Substitutions in a nanobody directed at a transposase-like protein

The starting design is a nanobody (VHH) of 113 residues, modelled against a largely helical surface of a transposase-like protein from Lactobacillales. All structures and binding effects described here are computed from modelled interfaces, and none is measured.

The target sequence is: MTMQKHSSELNYARSSVYSLRYHLILVTKYRRDVLIGDIKTELEELLKSMTEQFSGKIIEINIMPDHVHMLIDASPKHSISSMMKGYKGVSARMLFMHHPEIKEKLCGGHLWQPSYFACTVSERSEDMIREYIIKQKKSKGKI

The starting nanobody is: QVQLQESGGGLVQPGGSLRLSCAASGTTLPIYSLGWYRQAPGKERELVASITLSGRAVYAESVEGRFTISRDNVKNTLYLQMNSLKPEDTAMYYCRDLVRQSWGQGTQVTVSS

Modelled complex:
Amino acid sequence: MTMQKHSSELNYARSSVYSLRYHLILVTKYRRDVLIGDIKTELEELLKSMTEQFSGKIIEINIMPDHVHMLIDASPKHSISSMMKGYKGVSARMLFMHHPEIKEKLCGGHLWQPSYFACTVSERSEDMIREYIIKQKKSKGKI
Amino acid sequence: QVQLQESGGGLVQPGGSLRLSCAASGTTLPIYSLGWYRQAPGKERELVASITLSGRAVYAESVEGRFTISRDNVKNTLYLQMNSLKPEDTAMYYCRDLVRQSWGQGTQVTVSS
């Protein structure tokens, strides 16, 4: 897969400028291999739709049989926790409705483990940001 | 803000047919999962049929083989073709955006001789 050159692109809104990118991971309950075939295709459509409803965009997505990796360009309007709750709740409800065979592999009626992984992604390292802040202090202190 | 508007209901004789439509407005975003529900007097709302963006459909047992759900993704419109109608199909029919959990206003279907 070729890396996109636009990874540092900024978003502009009326009162803010931001770049909020998250690496998100969801894991199926008991790590069951259920995200295959038509289920995988429908899940990708659902996650894309929900991300757009959160005013965001999926940059990359990889759906494995027992887990999902997403890189999203997010909006500050929606917290990670609320987006993850939406992703899990809506996808479970829709997939169980249209693919009831999943329930045979999942006791208790839960598609996803309750936990998730989320991490910010940036081209700017913590050290680069720290050095910039230090330079601002020195400039402000000059006579 | 998404608005859902049903149409196509009416009075029909047993054995007849109706085609319901649901137009979505107020968004340029795709509506990925849509469904038809119905509510008879004194009963709870029940799912009649739902359809995904890719065209996979699920039907209630009571309507399978008689009703066909379909969608036009260009017009953002959901359809329900109802054939071989029975008096027990009499209900208010609602369109629902299953992801946003929003409802239309409903359209009445009455099947009687």
């Amino acid at each position: 897969m070729t890396m996109q050159k636009h990874s540092s692109e900024l978003n502009y809104a009326r009162s803010s400028v931001y770049s909020l990118r998250y690496h998100l991971i969801l894991v199926t309950k008991y790590r069951r291999d259920v995200l295959i075939g038509d289920i995988k295709t429908e899940l990708e459509e659902l996650l894309k739709s929900m991300t757009e409803q959160f005013s965001g965009k999926i940059i990359e997505i990889n759906i494995m049989p027992d887990h999902v990796h997403m890189l999203i360009d997010a909006s500050p309007k929606h917290s990670i926790s609320s987006m993850m709750k939406g992703y899990k709740g809506v996808s479970a409800r829709m997939l169980f409705m249209h693919h009831p065979e999943i329930k045979e592999k999942l006791c208790g009626g839960h598609l996803w483990q309750p936990s998730y992984f989320a991490c910010t992604v940036s081209e700017r390292s913590e050290d680069m940001i720290r050095e910039y802040i230090i330079k601002q202090k020195k400039s402000k202190g000059k006579i | 803000q998404v608005q859902l508007q049903e149409s196509g209901g009416g009075l029909v004789q047993p054995g007849g047919s109706l085609r319901l439509s649901c137009a979505a407005s107020g968004t340029t975003l795709p509506i990925y999962s849509l469904g038809w529900y119905r509510q008879a007097p004194g009963k709870e709302r029940e799912l009649v049929a739902s359809i995904t963006l890719s065209g996979r459909a699920v039907y209630a047992e009571s309507v399978e083989g008689r009703f066909t759900i379909s969608r036009d993704n260009v017009k953002n419109t959901l359809y329900l073709q109802m054939n071989s109608l029975k008096p027990e199909d009499t209900a208010m029919y609602y369109c629902r955006d299953l992801v946003r959990q929003s409802w239309g206003q409903g359209t009445q279907v009455t099947v009687s001789s």

Residues are numbered sequentially along each chain, without an antibody numbering scheme. The nanobody's CDR2 gathers around target His98: Ser50 hydrogen-bonds to it, Arg56 bonds to its backbone, and Thr52, Arg56 and Val58 lie against it. Thr52 also meets target Glu42, and Arg56 target His99. In CDR1, Leu29 and Tyr32 rest on target Glu52 and Glu45 respectively, while framework Leu47 touches target Met97. In CDR3, Leu98 contacts target Met94 and makes a backbone hydrogen bond to target Arg93, Val99 meets target Val90, and Arg100 meets target Gln53. Each step alters the best design so far, called the incumbent, and is judged against it.

Introduced into the starting design, Ser50Thr produces a large loss in predicted binding. Threonine retains a hydroxyl like the one Ser50 offers to target His98, but adds a methyl group. The variant cannot be placed reliably on the target, so crowding beside the histidine is only an inference.

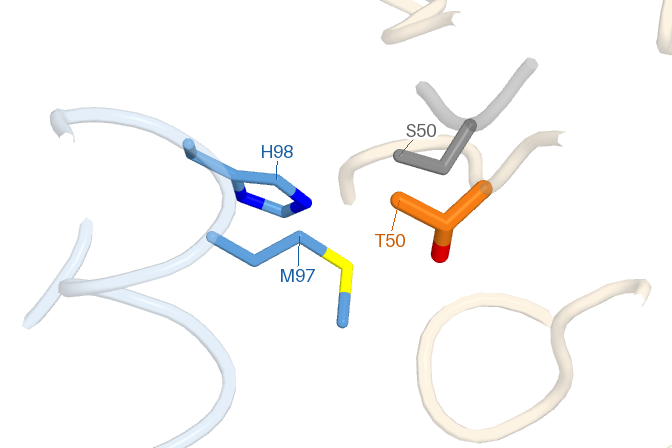
Ser50Thr beside target Met97 and His98, with the old side chain in gray, the new one in orange and target residues in blue. Throughout, dashed lines are the polar contacts of just the one model drawn; some don't hold up in repeat predictions, and the text doesn't count them.

For Leu29Val/Arg100Thr, the computed binding outlook is strongly negative. Both replacements are shorter and branch close to the backbone, so they may fail to reach target Glu52 and Gln53, which the original residues touch. No dependable complex emerges, and the loss cannot be assigned to either substitution.

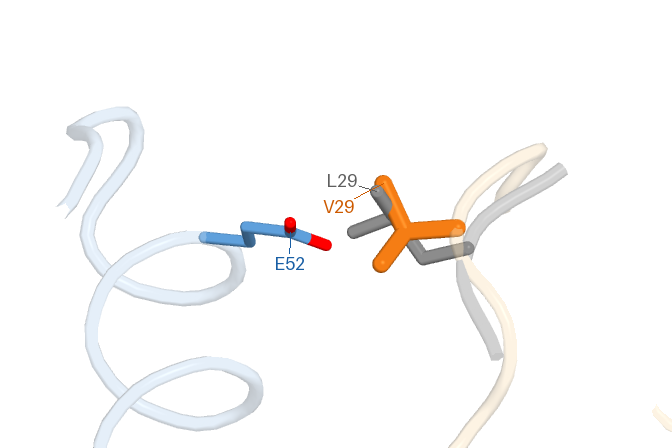
The Leu29Val substitution with target Glu52.

Following Thr52Ile/Arg56Asn, predicted binding is sharply reduced. The pair removes a hydroxyl near target Glu42 and shortens the side chain that reaches target His98 and His99. Either change could loosen CDR2, although the variant's position is too uncertain to show how.

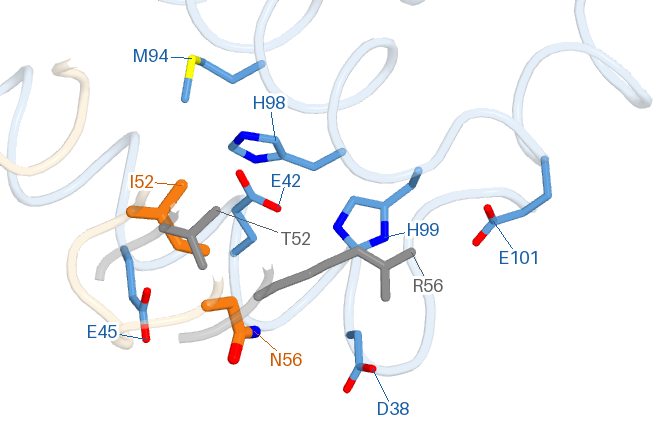
Thr52Ile/Arg56Asn among target residues including Glu42, Glu45, His98 and His99.

Given Ser33Arg/Ser50Thr, the variant is expected to fall far short of the incumbent. Binder Ser33 only grazes target Met94 and His98, and arginine would demand much more room there. The new contacts are unresolved, however, and since Ser50Thr is already very costly alone, the step says little about the arginine.

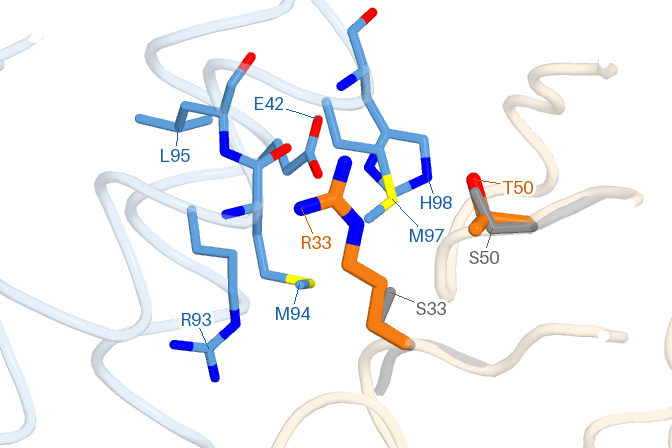
Ser33Arg/Ser50Thr overlaid on the earlier design's pose, near target Glu42, Met94, Met97 and His98.

Binding after Gln101Trp is tentatively predicted to be much weaker. Binder Gln101 sits at the edge of contact with target Arg93. Tryptophan can stack against arginine, but no credible arrangement is found for this variant, perhaps because the rigid ring fits less easily than a flexible amide.

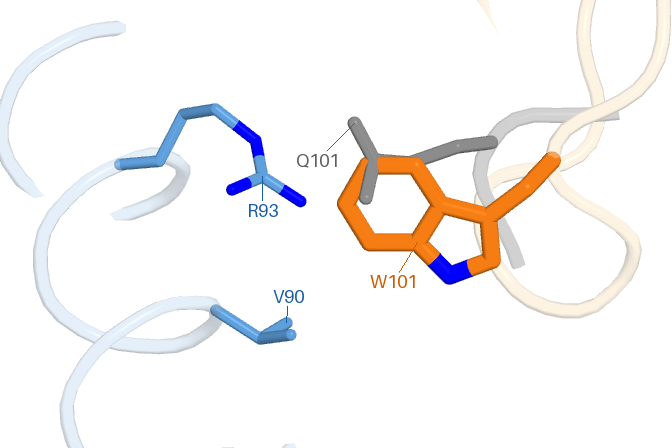
Gln101Trp superposed on the earlier design's pose, with target Val90 and Arg93.

What Thr52Asn does, in essence, is greatly reduce modelled binding. Binder Thr52 lies against both target Glu42 and His98, whereas the asparagine variant has no well-defined placement. As asparagine is also polar, the result suggests that the compact shape of threonine matters here.

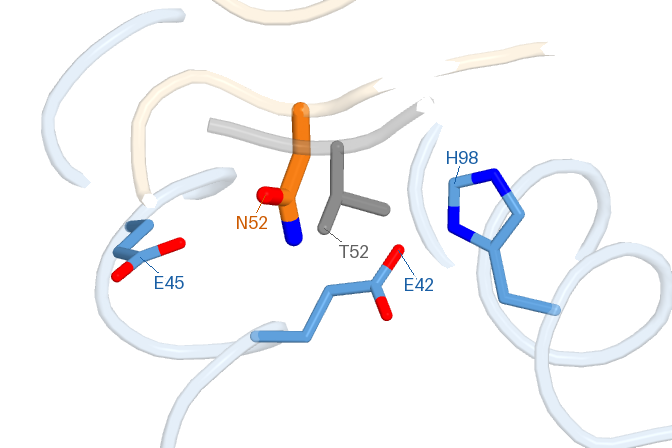
Thr52Asn with target Glu42, Glu45 and His98.

Placed in the incumbent, Val58Asp produces a large predicted loss in binding. The valine gives target His98 a nonpolar surface to rest on. A carboxylate there may be costly to shield from water, though the model gives no trustworthy view of its contacts.

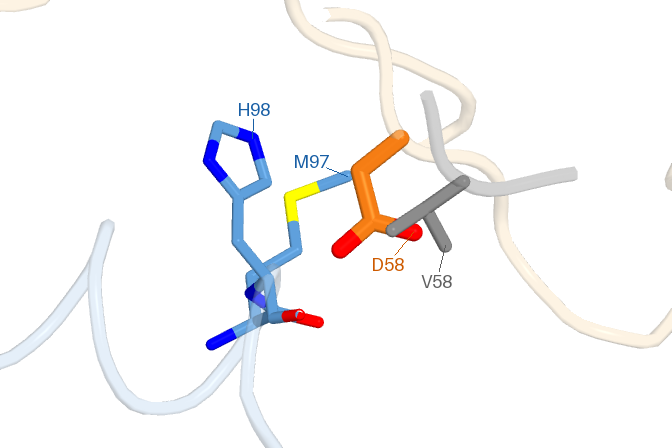
Val58Asp next to target Met97 and His98.

The predicted outlook for Leu53Val/Ser54Tyr is markedly negative. Both original residues make only glancing contact with target Glu45, and the variant's binding mode is uncertain. The contacts do not explain so large a loss, and the two substitutions cannot be separated.

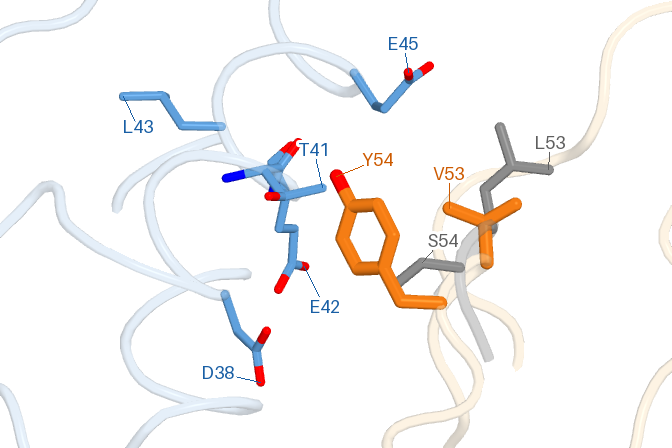
Leu53Val/Ser54Tyr near target Asp38, Thr41, Glu42 and Glu45.

Following Pro30Asn, computed binding falls steeply. Binder Pro30 merely brushes target Ser49 and Glu52, and the variant yields no reliable complex. Because proline restricts the backbone, its contribution may lie in holding the shape of CDR1.

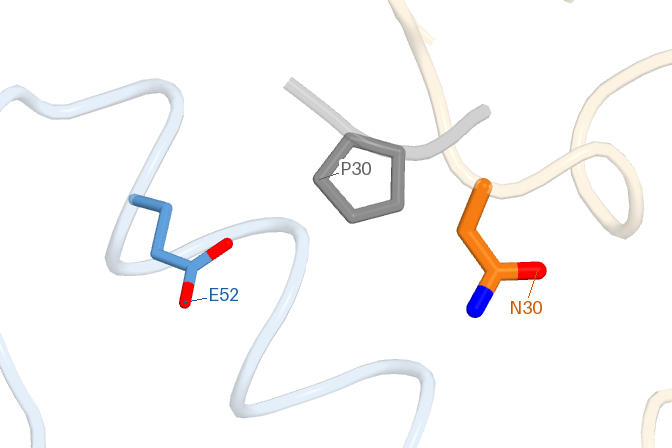
Pro30Asn overlaid on the earlier design's pose, beside target Glu52.

With Arg100Asn, the variant is expected to bind far less well than the incumbent, which is still the starting design. Binder Arg100 lies against target Gln53, while the asparagine's partners cannot be established. Like the threonine tried earlier, it gives up both length and positive charge, and either could matter.

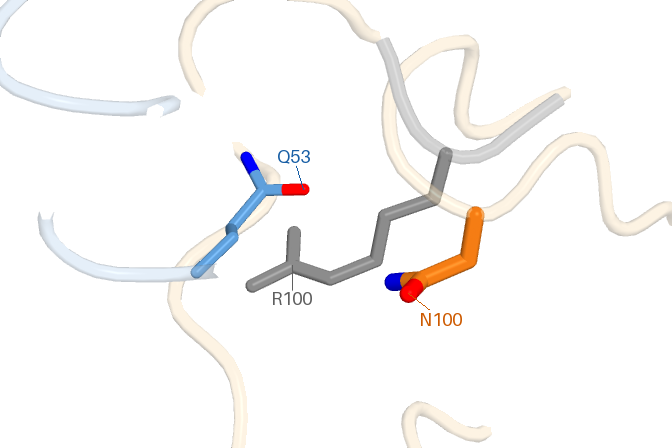
Arg100Asn superposed on the earlier design's pose, beside target Gln53.

Binding after Leu98Asp is predicted to improve, and this variant becomes the incumbent. The aspartate keeps the leucine's contact with target Met94, although the backbone hydrogen bond to target Arg93 is not seen in this model. Elsewhere, binder Tyr32 gains a hydrogen bond and binder Arg56 a salt bridge, both with target Glu42. Binder Gln101 settles against target Arg93, while binder Arg100 leaves target Gln53. An acidic residue may suit the neighbourhood of the target's positively charged Arg93, but no salt bridge between them appears, and the benefit plausibly comes from a wider adjustment of the interface.

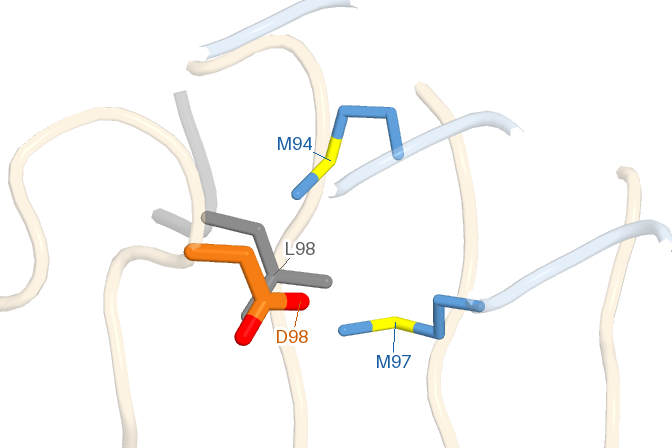
Leu98Asp with target Met94 and Met97.

The effect of Asp98Ile is, basically, a large drop in predicted binding. Binder Asp98 rests on target Met94, but with isoleucine the nanobody has no convincing position. Aspartate thus outperforms both leucine and isoleucine, which suggests that a neighbouring methionine does not by itself call for a hydrophobic partner.

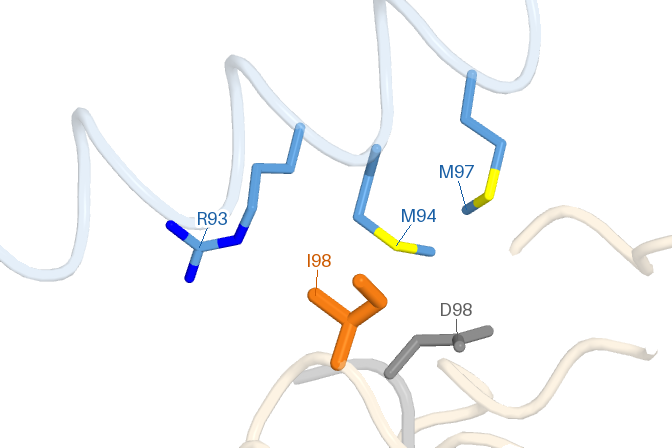
Asp98Ile with target Arg93, Met94 and Met97.

Introduced into the incumbent, Leu34Met/Arg56His produces a gain in predicted binding, and both substitutions are carried forward with Asp98. Binder position 34 has no persistent target contact before or after, so any effect there is presumably indirect. His56 gives up the arginine's salt bridge to target Glu42 and its bond to the backbone of target His98, and lies against target His98 and His99. Binder Ser33 gains a hydrogen bond to target His98 and binder Thr52 gains contact with target Glu42, while binder Tyr32 parts from target Ser49. The compact ring may let neighbouring residues sit more snugly, but neither substitution can be credited alone.

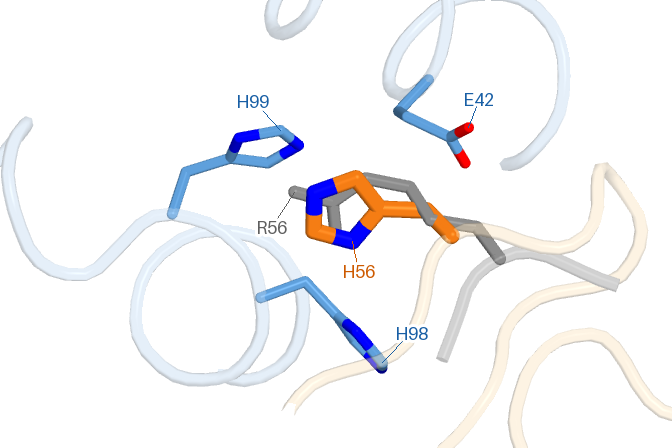
The Arg56His substitution with target Glu42, His98 and His99.

For Leu53Thr, the modelled binding outlook is negative. In the incumbent, Leu53 lies against target Glu45, and threonine replaces that contact with a hydrogen bond. Binder His56 gains contact with target Glu42 and a bond to target His98, while binder Thr52 loses its packing against that glutamate. The new hydrogen bonds apparently do not repay the lost packing, perhaps because they must compete with water.

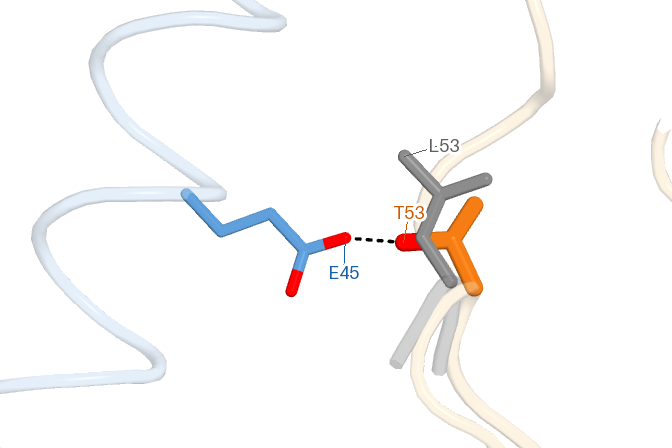
Leu53Thr beside target Glu45.

Following Ser33Ala/His56Asn, predicted binding is greatly reduced. Alanine cannot make the serine's hydrogen bond to target His98 and only skims target Met94. Asn56 bonds to and rests on target Glu42, in place of the histidine's contacts with target His98 and His99. Binder Tyr32 loses its bond to target Glu42, binder Thr52 its packing there, and binder Ser54 its backbone bond to target Glu45. The pair seems to weaken the hold on both the histidines and the acidic patch, though each substitution's share is unknown.

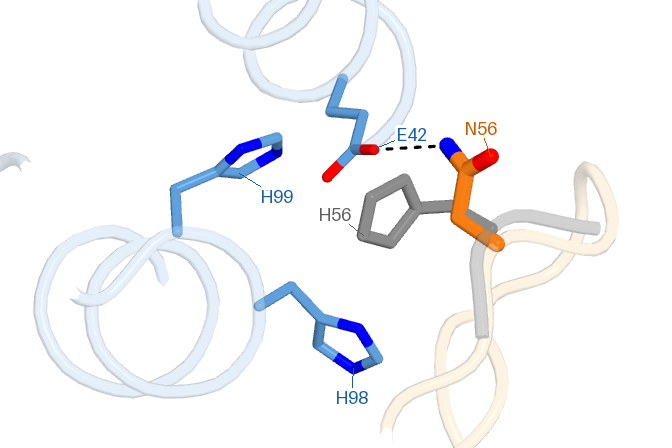
The His56Asn substitution with target Glu42, His98 and His99.

Given Leu29Asn, the variant is expected to fall short of the incumbent in binding. Binder Leu29 spans target Glu52 and Gln53, whereas asparagine keeps only a faint contact with the glutamate. These polar target residues have nonpolar stems, which leucine probably covers better than a smaller amide can.

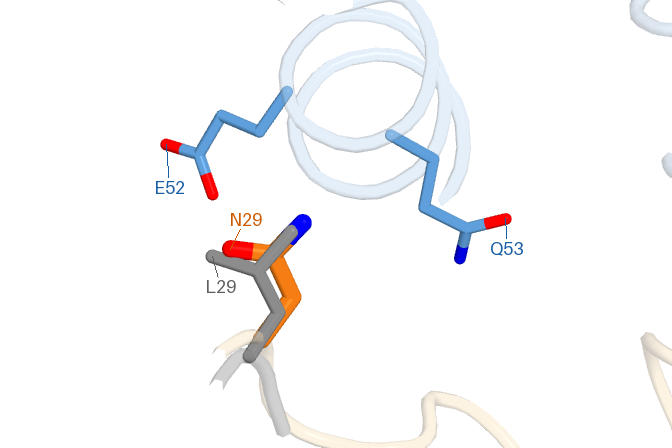
Leu29Asn with target Glu52 and Gln53.

Binding after Ser50Arg is provisionally computed to be far weaker. The serine that bonds to target His98 gives way to a long, charged side chain, and the complex can no longer be modelled with confidence. Together with Ser50Thr, this suggests a site with little room for anything larger than serine.

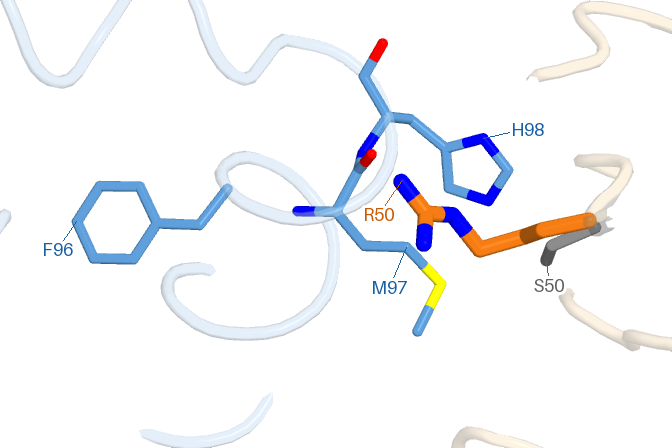
Ser50Arg overlaid on the earlier design's pose, with target Phe96, Met97 and His98.

What Thr52His/His56Ser does is cut predicted binding severely. In the incumbent, Thr52 hydrogen-bonds to target Glu42 and lies against it and target His98, while His56 covers target His98 and His99. The variant's contacts are undetermined. Crowding at position 52 and lost coverage at position 56 are both plausible causes.

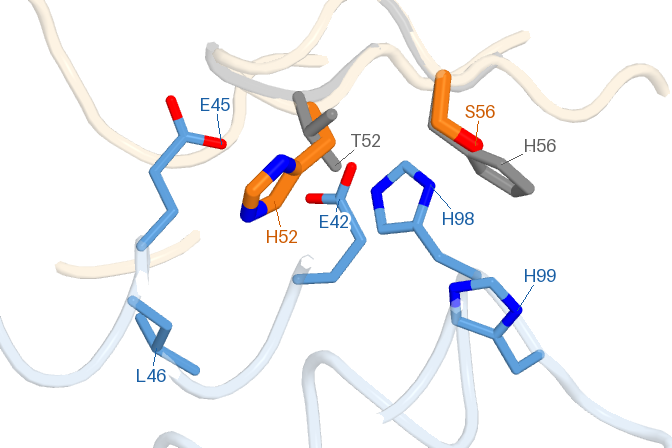
Thr52His/His56Ser superposed on the earlier design's pose, near target Glu42, Glu45, His98 and His99.

The best design overall carries Leu34Met/Arg56His/Leu98Asp. It is predicted to bind far better than the starting design, and its interface is modelled with moderate confidence.

Its sequence is: QVQLQESGGGLVQPGGSLRLSCAASGTTLPIYSMGWYRQAPGKERELVASITLSGHAVYAESVEGRFTISRDNVKNTLYLQMNSLKPEDTAMYYCRDDVRQSWGQGTQVTVSS

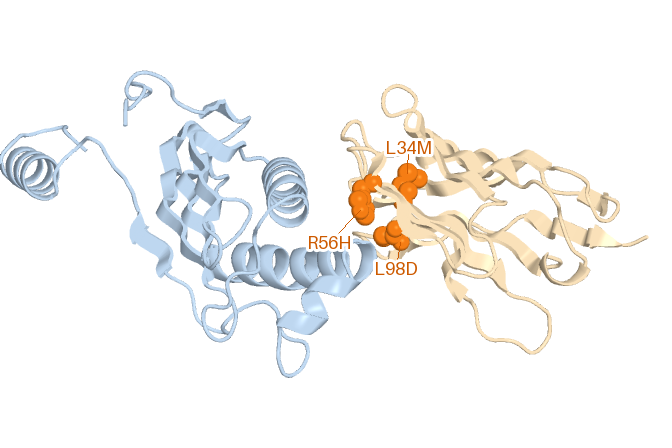
The whole final complex, with the target in pale blue, the nanobody in pale orange and the side chains of Leu34Met/Arg56His/Leu98Asp as orange spheres.

The predictions favor a binder that surrounds target His98 and offers hydroxyl groups to target Glu42. Small polar residues at binder positions 33 and 50, both serines, hydrogen-bond to the histidine, while binder Thr52, His56 and the nonpolar Val58 enclose it. Binder Tyr32, Thr52 and Ser54 bond to the glutamate, and the tyrosine also lies against target Glu45, Leu46 and Met94. Histidine at position 56 is supported only in combination with Met34. Leucine is preferred at binder position 29, against target Glu52 and Gln53, and at position 53, against target Glu45. In CDR3, the favored residue at position 98 is aspartate, which in the final model rests on target Met94 and Met97. There it joins Val99 in backbone hydrogen bonding to target Arg93, with Gln101 alongside that arginine and Val99 against target Val90.

The same predictions argue against enlarging binder Ser50, replacing the compact Thr52, making position 58 acidic, returning position 98 to an aliphatic residue, or exchanging the leucines at 29 and 53 for smaller polar side chains. They also favor keeping binder Pro30, Arg100 and Gln101, whose tested replacements are very costly in the starting design even though their contacts there are light or later dispensable.